# Fitting a minibinder to a SmpA / OmlA family protein

How do you grip a surface where greasy and polar side chains lie side by side? The strands of our target, a SmpA / OmlA family protein from Acidobacteriota (possibly just one domain), mix aromatics and isoleucines with serines and threonines. A binder has to cover the hydrophobic groups without stranding the hydroxyls.

The target sequence: MFRLRELIVAGCLVPALFGFPVTARAQSQAQSQNAVSGERQTDEPVLREYRGIKIGMTLDEVHQKLGDPKEKSDRLDIYTFSDSETAQIYYDESKKVMAIAVIYTGRDNNAPTAKAVLGTDVQPRPDGSAYLMIRYPKAGYWVSYSRTAGEEPIVTVTMQRMVP

Our starting minibinder, 88 residues long: MARINLIDLGENLLQLALVLSDDVELTVTAFNGDKELGSLSRTKKIGKFSVFIEIKDVTRIEFRYAGKTVTVLTRPEDVENKLVKIPR

The two are predicted to dock like this:
């Protein structure tokens, strides 16, 4: 029986990476970058860190760089940097950063652009919303960018470790 | 108001980006048909929070907020970067 709480951390990449052949992951990432940009961009991610935090850093290193989190729970730190920006840092069983999820809100929220996050513009849908995920198997993680439609969009940026 | 952005991450993983503006509890419940599989309520009612849900056996998700219930099916077209708004 699946439970919502148990899926928050462990379910992020495990099924997708556990059964993936190497060629399928590499093909998916390369096609995503090529399809969006029109010309082949580097396979290297543009977004390599969030506020000095990288995938694979230890929990102690995160706390040293960012200070004490506003909230802590089992393998999850929550930082509220402003009314416009809240970040969640997820750790694996070895207390290493496995995912970083950031939500930006407000008209002047200082959210990054799709280009700053993914290295390319994302074609908006007719309603003005936008979404794209790019996988970086050499770097070992993927990055997603989501923007909702409307006058006060929600921008969500997620960096998540791929399992070999 | 509860603003809920449903983001299909592929591989049966769904991200809920929650933006909660009122002192009202949000409850998220996952179902297979009429069978409840699990439920989550935020301990803090105002703020921003992502929840990750494995949706392999999930056919719909109910959001309960301010006495109102909104249901979203978990078919790809129903959860690909969809915004749900539930007023107080």
């Amino acid at each position: 029986m699946f439970r919502l709480r148990e899926l928050i951390v462990a379910g992020c990449l495990v099924p997708a990476l556990f059964g993936f052949p190497v060629t399928a992951r590499a093909q998916s990432q390369a096609q995503s970058q090529n399809a969006v940009s029109g010309e082949r961009q580097t396979d290297e991610p543009v977004l390599r860190e969030y506020r000095g935090i990288k995938i694979g850093m230890t929990l102690d290193e995160v706390h040293q760089k960012l200070g004490d989190p506003k909230e802590k729970s089992d393998r999850l730190d929550i930082y509220t940097f402003s009314d416009s920006e809240t970040a969640q840092i997820y750790y694996d069983e070895s207390k290493k950063v496995m995912a970083i999820a950031v939500i930006y809100t407000g008209r002047d929220n200082n959210a990054p652009t799709a280009k700053a996050v993914l290295g390319t513009d994302v074609q908006p849908r007719p309603d003005g919303s936008a979404y794209l995920m790019i996988r970086y198997p050499k770097a070992g993680y993927w990055v997603s960018y989501s923007r909702t439609a409307g006058e006060e969009p929600i921008v969500t940026v997620t960096m998540q470790r791929m399992v070999p | 108001m509860a603003r809920i952005n449903l983001i299909d991450l592929g591989e049966n993983l769904l991200q809920l980006a929650l933006v909660l503006s009122d002192d009202v509890e949000l409850t998220v419940t996952a179902f297979n048909g009429d069978k409840e599989l699990g439920s989550l309520s935020r301990t803090k009612k105002i703020g921003k929070f992502s929840v990750f849900i494995e949706i392999k056996d999930v056919t719909r998700i109910e959001f309960r907020y301010a006495g109102k219930t909104v249901t979203v099916l978990t078919r790809p077209e129903d959860v690909e970067n969809k915004l749900v708004k539930i007023p107080r």

Every structure and outcome here is computed, not measured. In each round, a script edits the best design so far, which we call the incumbent.

## Phe49Ser/Leu83Ala

In the Phe49Ser/Leu83Ala variant, predicted binding is far weaker than in the incumbent, our starting design. The binder's Phe49, on strand 5, rests against target Leu76, Ile78 and Gln88, while its Leu83 covers target Thr148. Both edits remove hydrophobic surface, a plausible cause, but no reliable pose emerges to check it against.

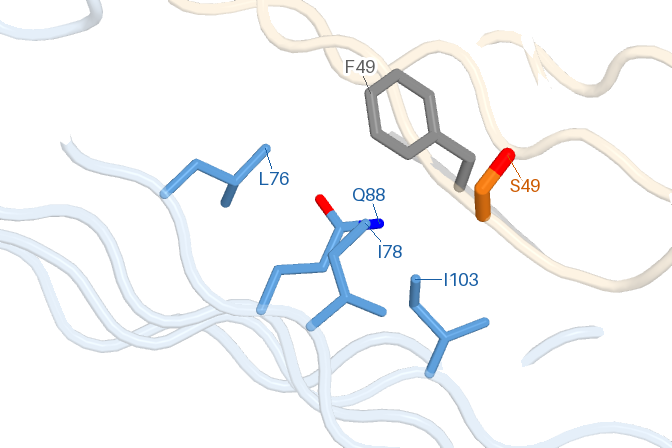
Phe49Ser beside target Leu76, Ile78, Gln88 and Ile103, with the old side chain gray, the new one orange and target residues blue. Only one of the repeated predictions is pictured each time, with dashes for its possible hydrogen bonds; some don't hold up in repeat predictions, and the text doesn't count them.

## Glu11Arg/Ala17Tyr

The Glu11Arg/Ala17Tyr variant, set against the incumbent, is predicted to be a much weaker binder. Before the edits, the binder's loop residue Glu11 touches target Phe20, and its Ala17, on strand 2, meets target Ile103. Reversing the charge could hurt, as could forcing a ring into a methyl's space. The variant's placement is too uncertain to tell.

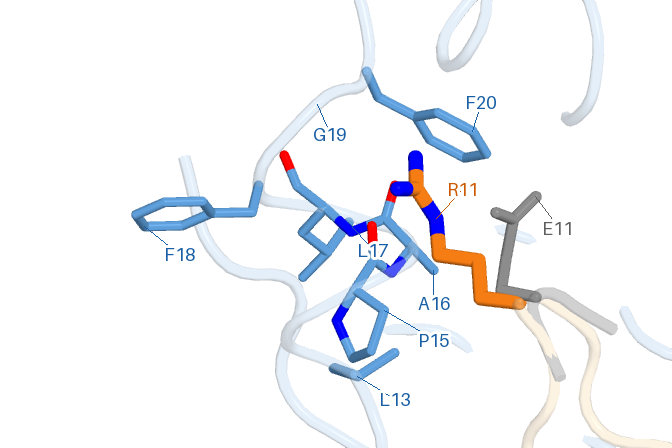
Glu11Arg, laid onto the earlier pose, near target Leu17, Phe18 and Phe20.

## Lys48Arg/Phe52Leu

For this binder, Lys48Arg/Phe52Leu is expected to hinder binding severely. On strand 5, the binder's Arg48 keeps lysine's hydrogen bond to the target's Asp83 backbone and adds one to Thr105, but leaves Glu85, Thr86 and Ile103. Binder Phe52 lay on target Tyr90 and Ala101; leucine meets Leu17 and Trp142 instead, in a shifted pose. Perhaps that patch needs a broad, flat ring.

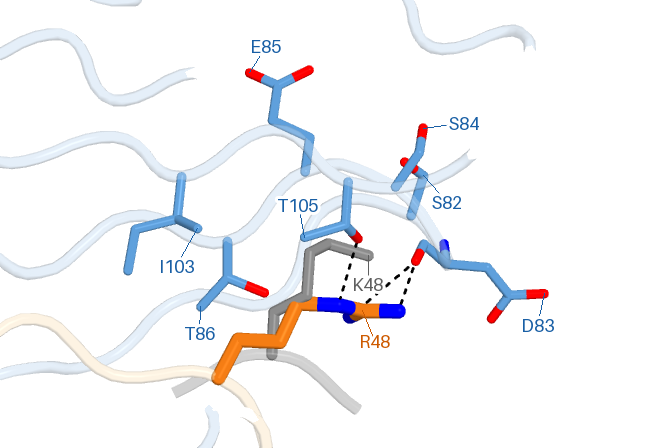
Lys48Arg among target Asp83, Glu85, Thr86, Ile103 and Thr105.

## Lys48Tyr/Ile53Phe

With Lys48Tyr/Ile53Phe, the modelled grip is weaker than the incumbent's. Binder Tyr48 retains the bond to the target's Asp83 backbone but trades Glu85 and Thr86 for Asp83 and Ser84. Binder residue 53 moves from target Leu7 to Leu4, and binder Phe49 loses target Ile78. The added rings may disturb how strand 5 sits.

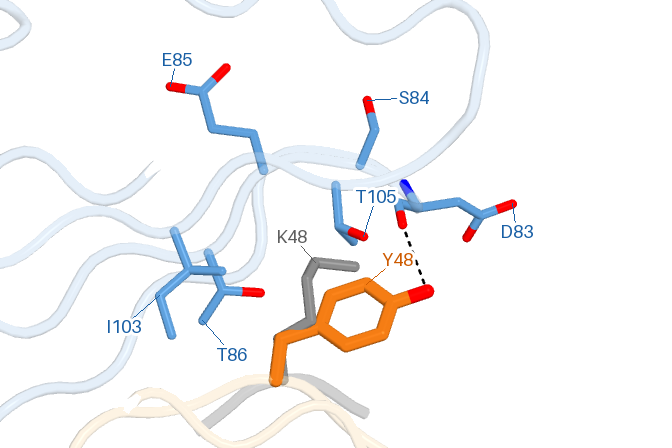
Lys48Tyr with target Asp83, Ser84, Ile103 and Thr105.

## Asp8Tyr/Asn12Asp

Asp8Tyr/Asn12Asp is predicted to make a stronger binder, and it becomes the incumbent. Binder position 8, on strand 1, keeps its backbone hydrogen bond to target Tyr131, and loop position 12 has no lasting contact before or after. Elsewhere, binder Glu80 gains target Tyr131 and binder Lys48 loses target Glu85. These contacts don't explain the gain.

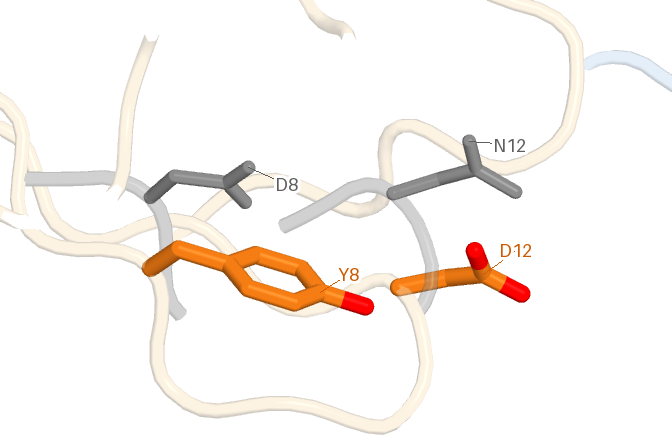
Asp8Tyr and Asn12Asp, with no target residue close enough to draw.

## Leu37Phe/Ile53Val

Leu37Phe/Ile53Val is about neutral for predicted binding, so the incumbent stays. Binder position 37, on strand 4, makes no consistent contact either way. Shortening binder Ile53 gives up target Leu4 and Leu7 for a graze of Leu17, and the pose moves. That packing near the target's N-terminus seems dispensable.

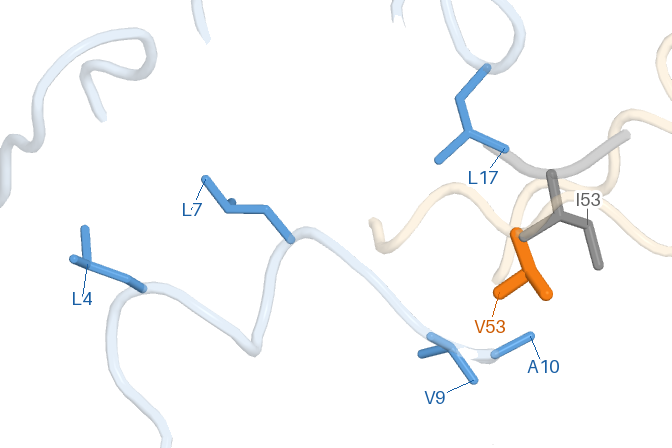
Ile53Val near target Leu4, Leu7 and Leu17.

## Asn5Lys/Glu80Ala

In the Asn5Lys/Glu80Ala variant, the computed hold on the target is far weaker. On strand 1, the binder's Lys5 still touches target Thr148 but lacks asparagine's hydrogen bond to Ser146. Its loop residue Glu80, cut to alanine, forfeits a salt bridge with target Arg125 and contact with Tyr131. The binder slides, and its Arg3 leaves target Glu152 and Ile154. Either lost polar link might have held the alignment.

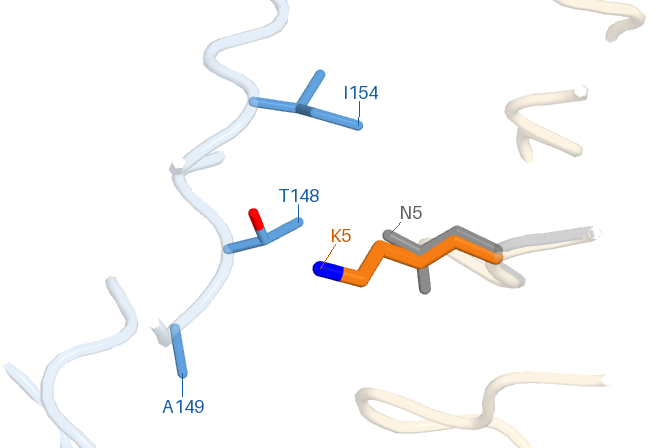
Asn5Lys near target Thr148, Ala149 and Ile154, with the old binder laid onto the new pose.

## Asn81Phe/Leu83Ile

The Asn81Phe/Leu83Ile variant is expected to bind much more weakly than the incumbent. In a binder loop, Asn81 hydrogen-bonds to target Ser146 and the backbone of Ala130 and Arg147, which a phenyl ring cannot do. Isoleucine also reshapes the strand 8 side chain covering target Thr148. With no dependable pose, both remain suspects.

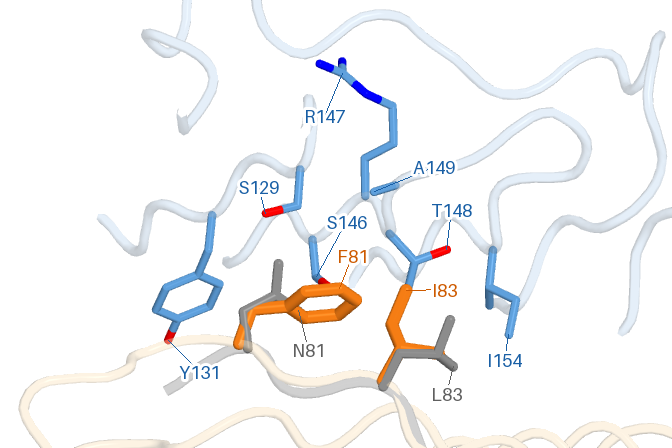
Asn81Phe and Leu83Ile, laid onto the earlier pose, near target Tyr131, Ser146, Arg147 and Thr148.

## Arg3Phe/Leu40Ile

Arg3Phe/Leu40Ile hinders predicted binding. On strand 1, binder Phe3 preserves arginine's contact with target Ile154 but loses its hydrogen bond to the Glu152 backbone. On strand 4, binder Ile40 gives up leucine's contacts with target Leu7 and Ile8, and the pose changes. Hydrophobic contact alone may be insufficient at position 3.

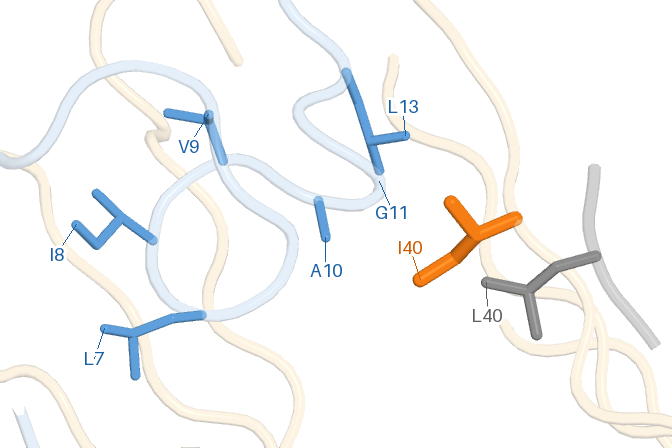
Leu40Ile near target Leu7 and Ile8.

## Ala17Leu/Glu54Ile

With Ala17Leu/Glu54Ile, modelled binding falls far below the incumbent's. Binder Leu17 reaches target Ile154 as well as Ile103, and binder residue 54, on strand 5, goes from brushing target Pro21 to lying against Phe18. But the binder moves, breaking the hydrogen bonds from its Arg3 and Asn5 to target Glu152 and Ser146. As with tyrosine, extra bulk at 17 may not fit.

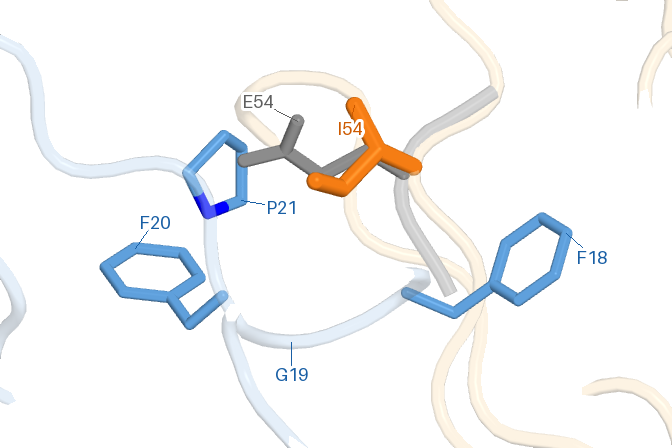
Glu54Ile near target Phe18 and Pro21, with the old binder laid onto the new pose.

## Asn5Gln/Ala30Ser

Set against the incumbent, Asn5Gln/Ala30Ser is a weaker binder in the prediction. The binder's longer Gln5 still bonds to target Ser146 and adds bonds to Thr156 and the backbone of Ser146 and Ile154. Meanwhile, binder residue 30, on strand 3, loses target Leu4, the pose shifts, and binder Phe52 leaves target Ala101. Extra hydrogen bonds apparently need not repay lost packing.

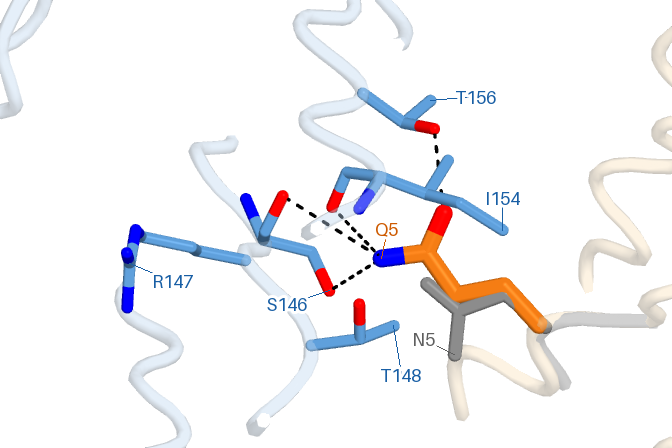
Asn5Gln among target Ser146, Thr148, Ile154 and Thr156.

## Thr43Ser/Phe52Ile

For this binder, Thr43Ser/Phe52Ile carries a large predicted penalty. Its loop residue 43 exchanges contact with target Ala10 for a hydrogen bond to the Met1 backbone. Its Phe52 spanned target Phe20, Tyr90, Ala101 and Thr158; isoleucine, in a displaced pose, only skims Val9, Leu17 and Gln160. Leucine also left this patch, suggesting the ring matters, though neither edit comes alone.

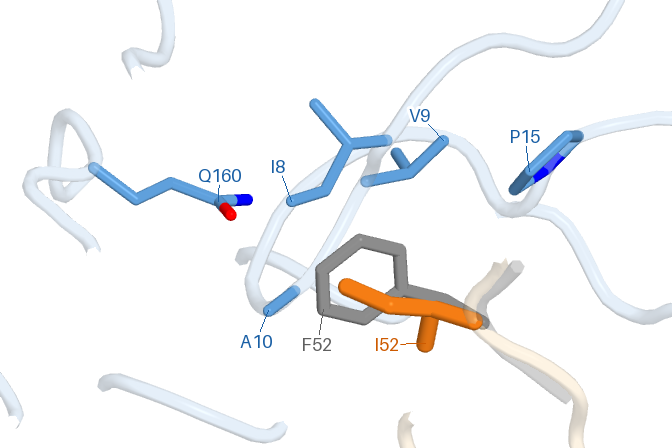
Phe52Ile near target Val9 and Gln160, with the old binder laid onto the new pose.

## Leu9Gln/Lys48Ala

In the Leu9Gln/Lys48Ala variant, predicted binding is stronger, and we have a new incumbent. The binder's loop residue Leu9 touched only target Trp142. Glutamine keeps that contact, lies against Tyr131 and Met133, and hydrogen-bonds to Tyr131 and Ser144: an amide seems well suited to hydroxyls among hydrophobic groups.

Binder Ala48 retains only target Ile103, giving up Thr86, Thr105 and the Asp83 backbone bond. As the pose adjusts, binder Arg42 and Lys45 replace Lys44 in salt bridges with target Glu71. Either edit could drive the gain.

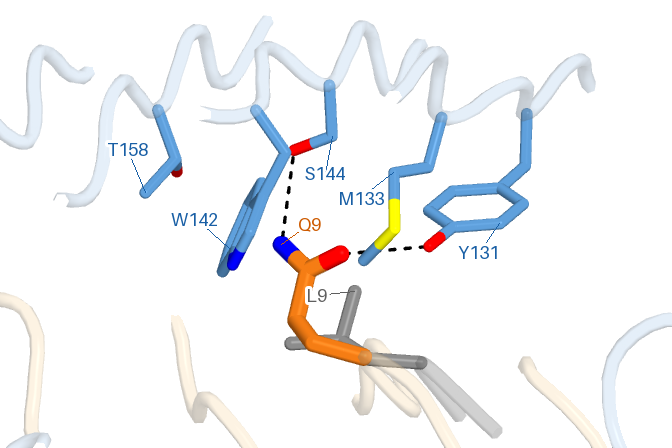
Leu9Gln with target Tyr131, Met133, Trp142 and Ser144.

## Arg3Lys/Gln9Ala

The Arg3Lys/Gln9Ala variant is predicted to be a weaker binder than our new incumbent. Binder Lys3 keeps the charge and the contact with target Ile154, but misses the Glu152 backbone. Binder Ala9 touches only target Trp142, with no bonds to Tyr131 or Ser144. The pose shifts, and the cost could come from either position.

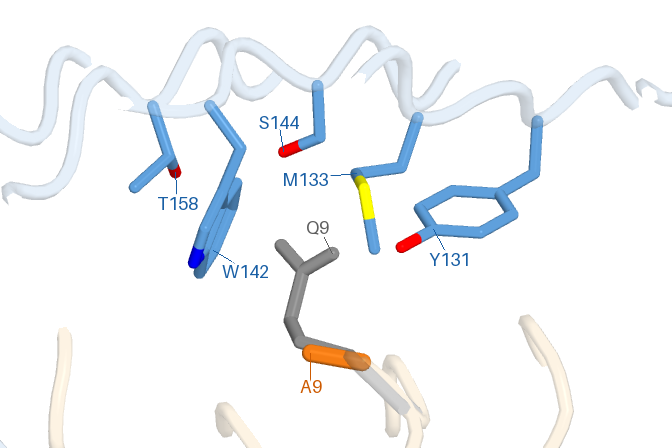
Gln9Ala with target Tyr131, Met133, Trp142 and Ser144.

## Arg3His/Asn81Trp

Arg3His/Asn81Trp is expected to hinder binding badly, and it yields no trustworthy pose. Histidine may be too short to reach the target's Glu152 backbone. Binder Asn81 now only grazes target Arg125 and Tyr131, so any harm from tryptophan there might reflect crowding more than lost bonds.

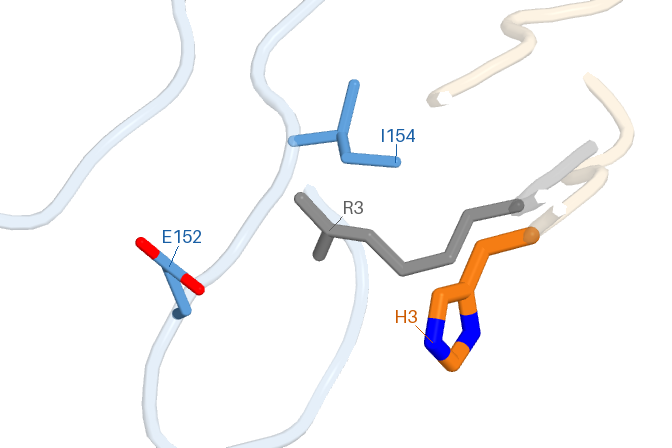
Arg3His, laid onto the earlier pose, beside target Glu152 and Ile154.

## Arg42Pro/Val51Asp

With Arg42Pro/Val51Asp, computed binding is about as strong as in the incumbent, which stays. On strand 4, binder Pro42 loses arginine's contacts with target Phe2 and Glu71. On strand 5, binder Asp51 picks up Phe2, where valine had no regular partner. The pose shifts, and binder Lys45 also releases Glu71, while binder Ser50 gains a backbone bond to target Tyr90. The salt bridges appear replaceable.

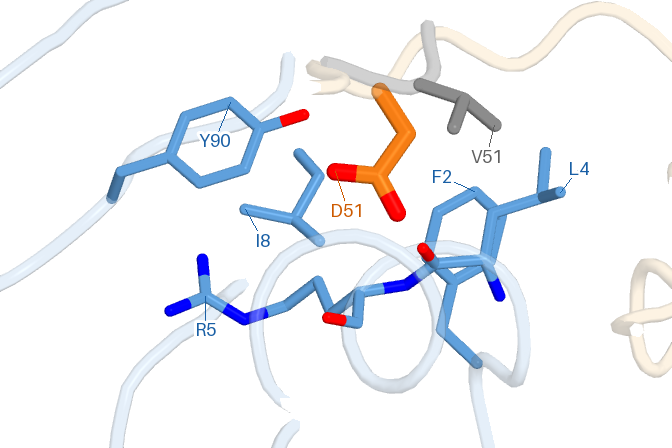
Val51Asp near target Phe2, Leu4 and Tyr90.

## What this target wants

The best design carries Asp8Tyr/Leu9Gln/Asn12Asp/Lys48Ala. It is predicted to bind far better than the start, with a confidently modelled interface.

Its sequence: MARINLIYQGEDLLQLALVLSDDVELTVTAFNGDKELGSLSRTKKIGAFSVFIEIKDVTRIEFRYAGKTVTVLTRPEDVENKLVKIPR

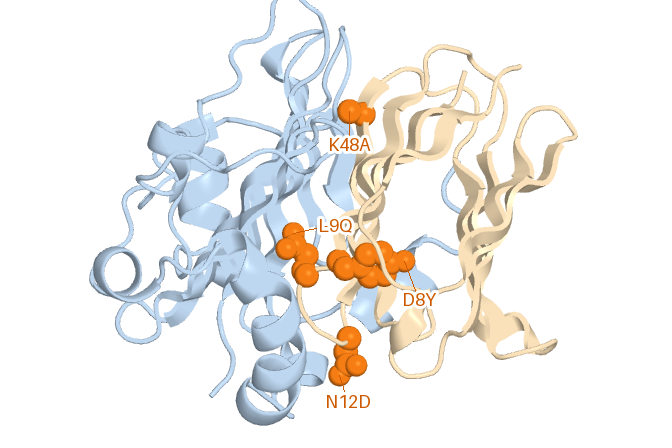
The final complex, with the target pale blue, the binder pale orange and side chains that differ from the start as orange spheres.

Because the edits come in pairs, each preference is an inference. At the binder's N-terminal end, the predictions favor well-placed polar groups: Arg3 reaching the target's Glu152 backbone, Asn5 at Ser146, and Gln9 at Tyr131 and Ser144. Between them, binder Ile7 covers target Tyr131, Ser146 and Thr156, and binder Tyr8 bonds to Tyr131 through its backbone.

They also favor binder rings at Phe49, against target Phe2, Ile78 and Gln88, and at Phe52, over Tyr90, Ala101 and Thr158. Small alanines at binder positions 17 and 48 suit target Ile103, and binder Leu83 suits target Thr148.

The models argue against bulky side chains at binder positions 17 and 81, arginine or tyrosine at 48, shrinking 49 or 52, and replacing Arg3 or Asn5. Salt bridges to target Glu71 and packing near its N-terminus look more negotiable. Above all, the predictions favor new contacts that leave these anchors in place.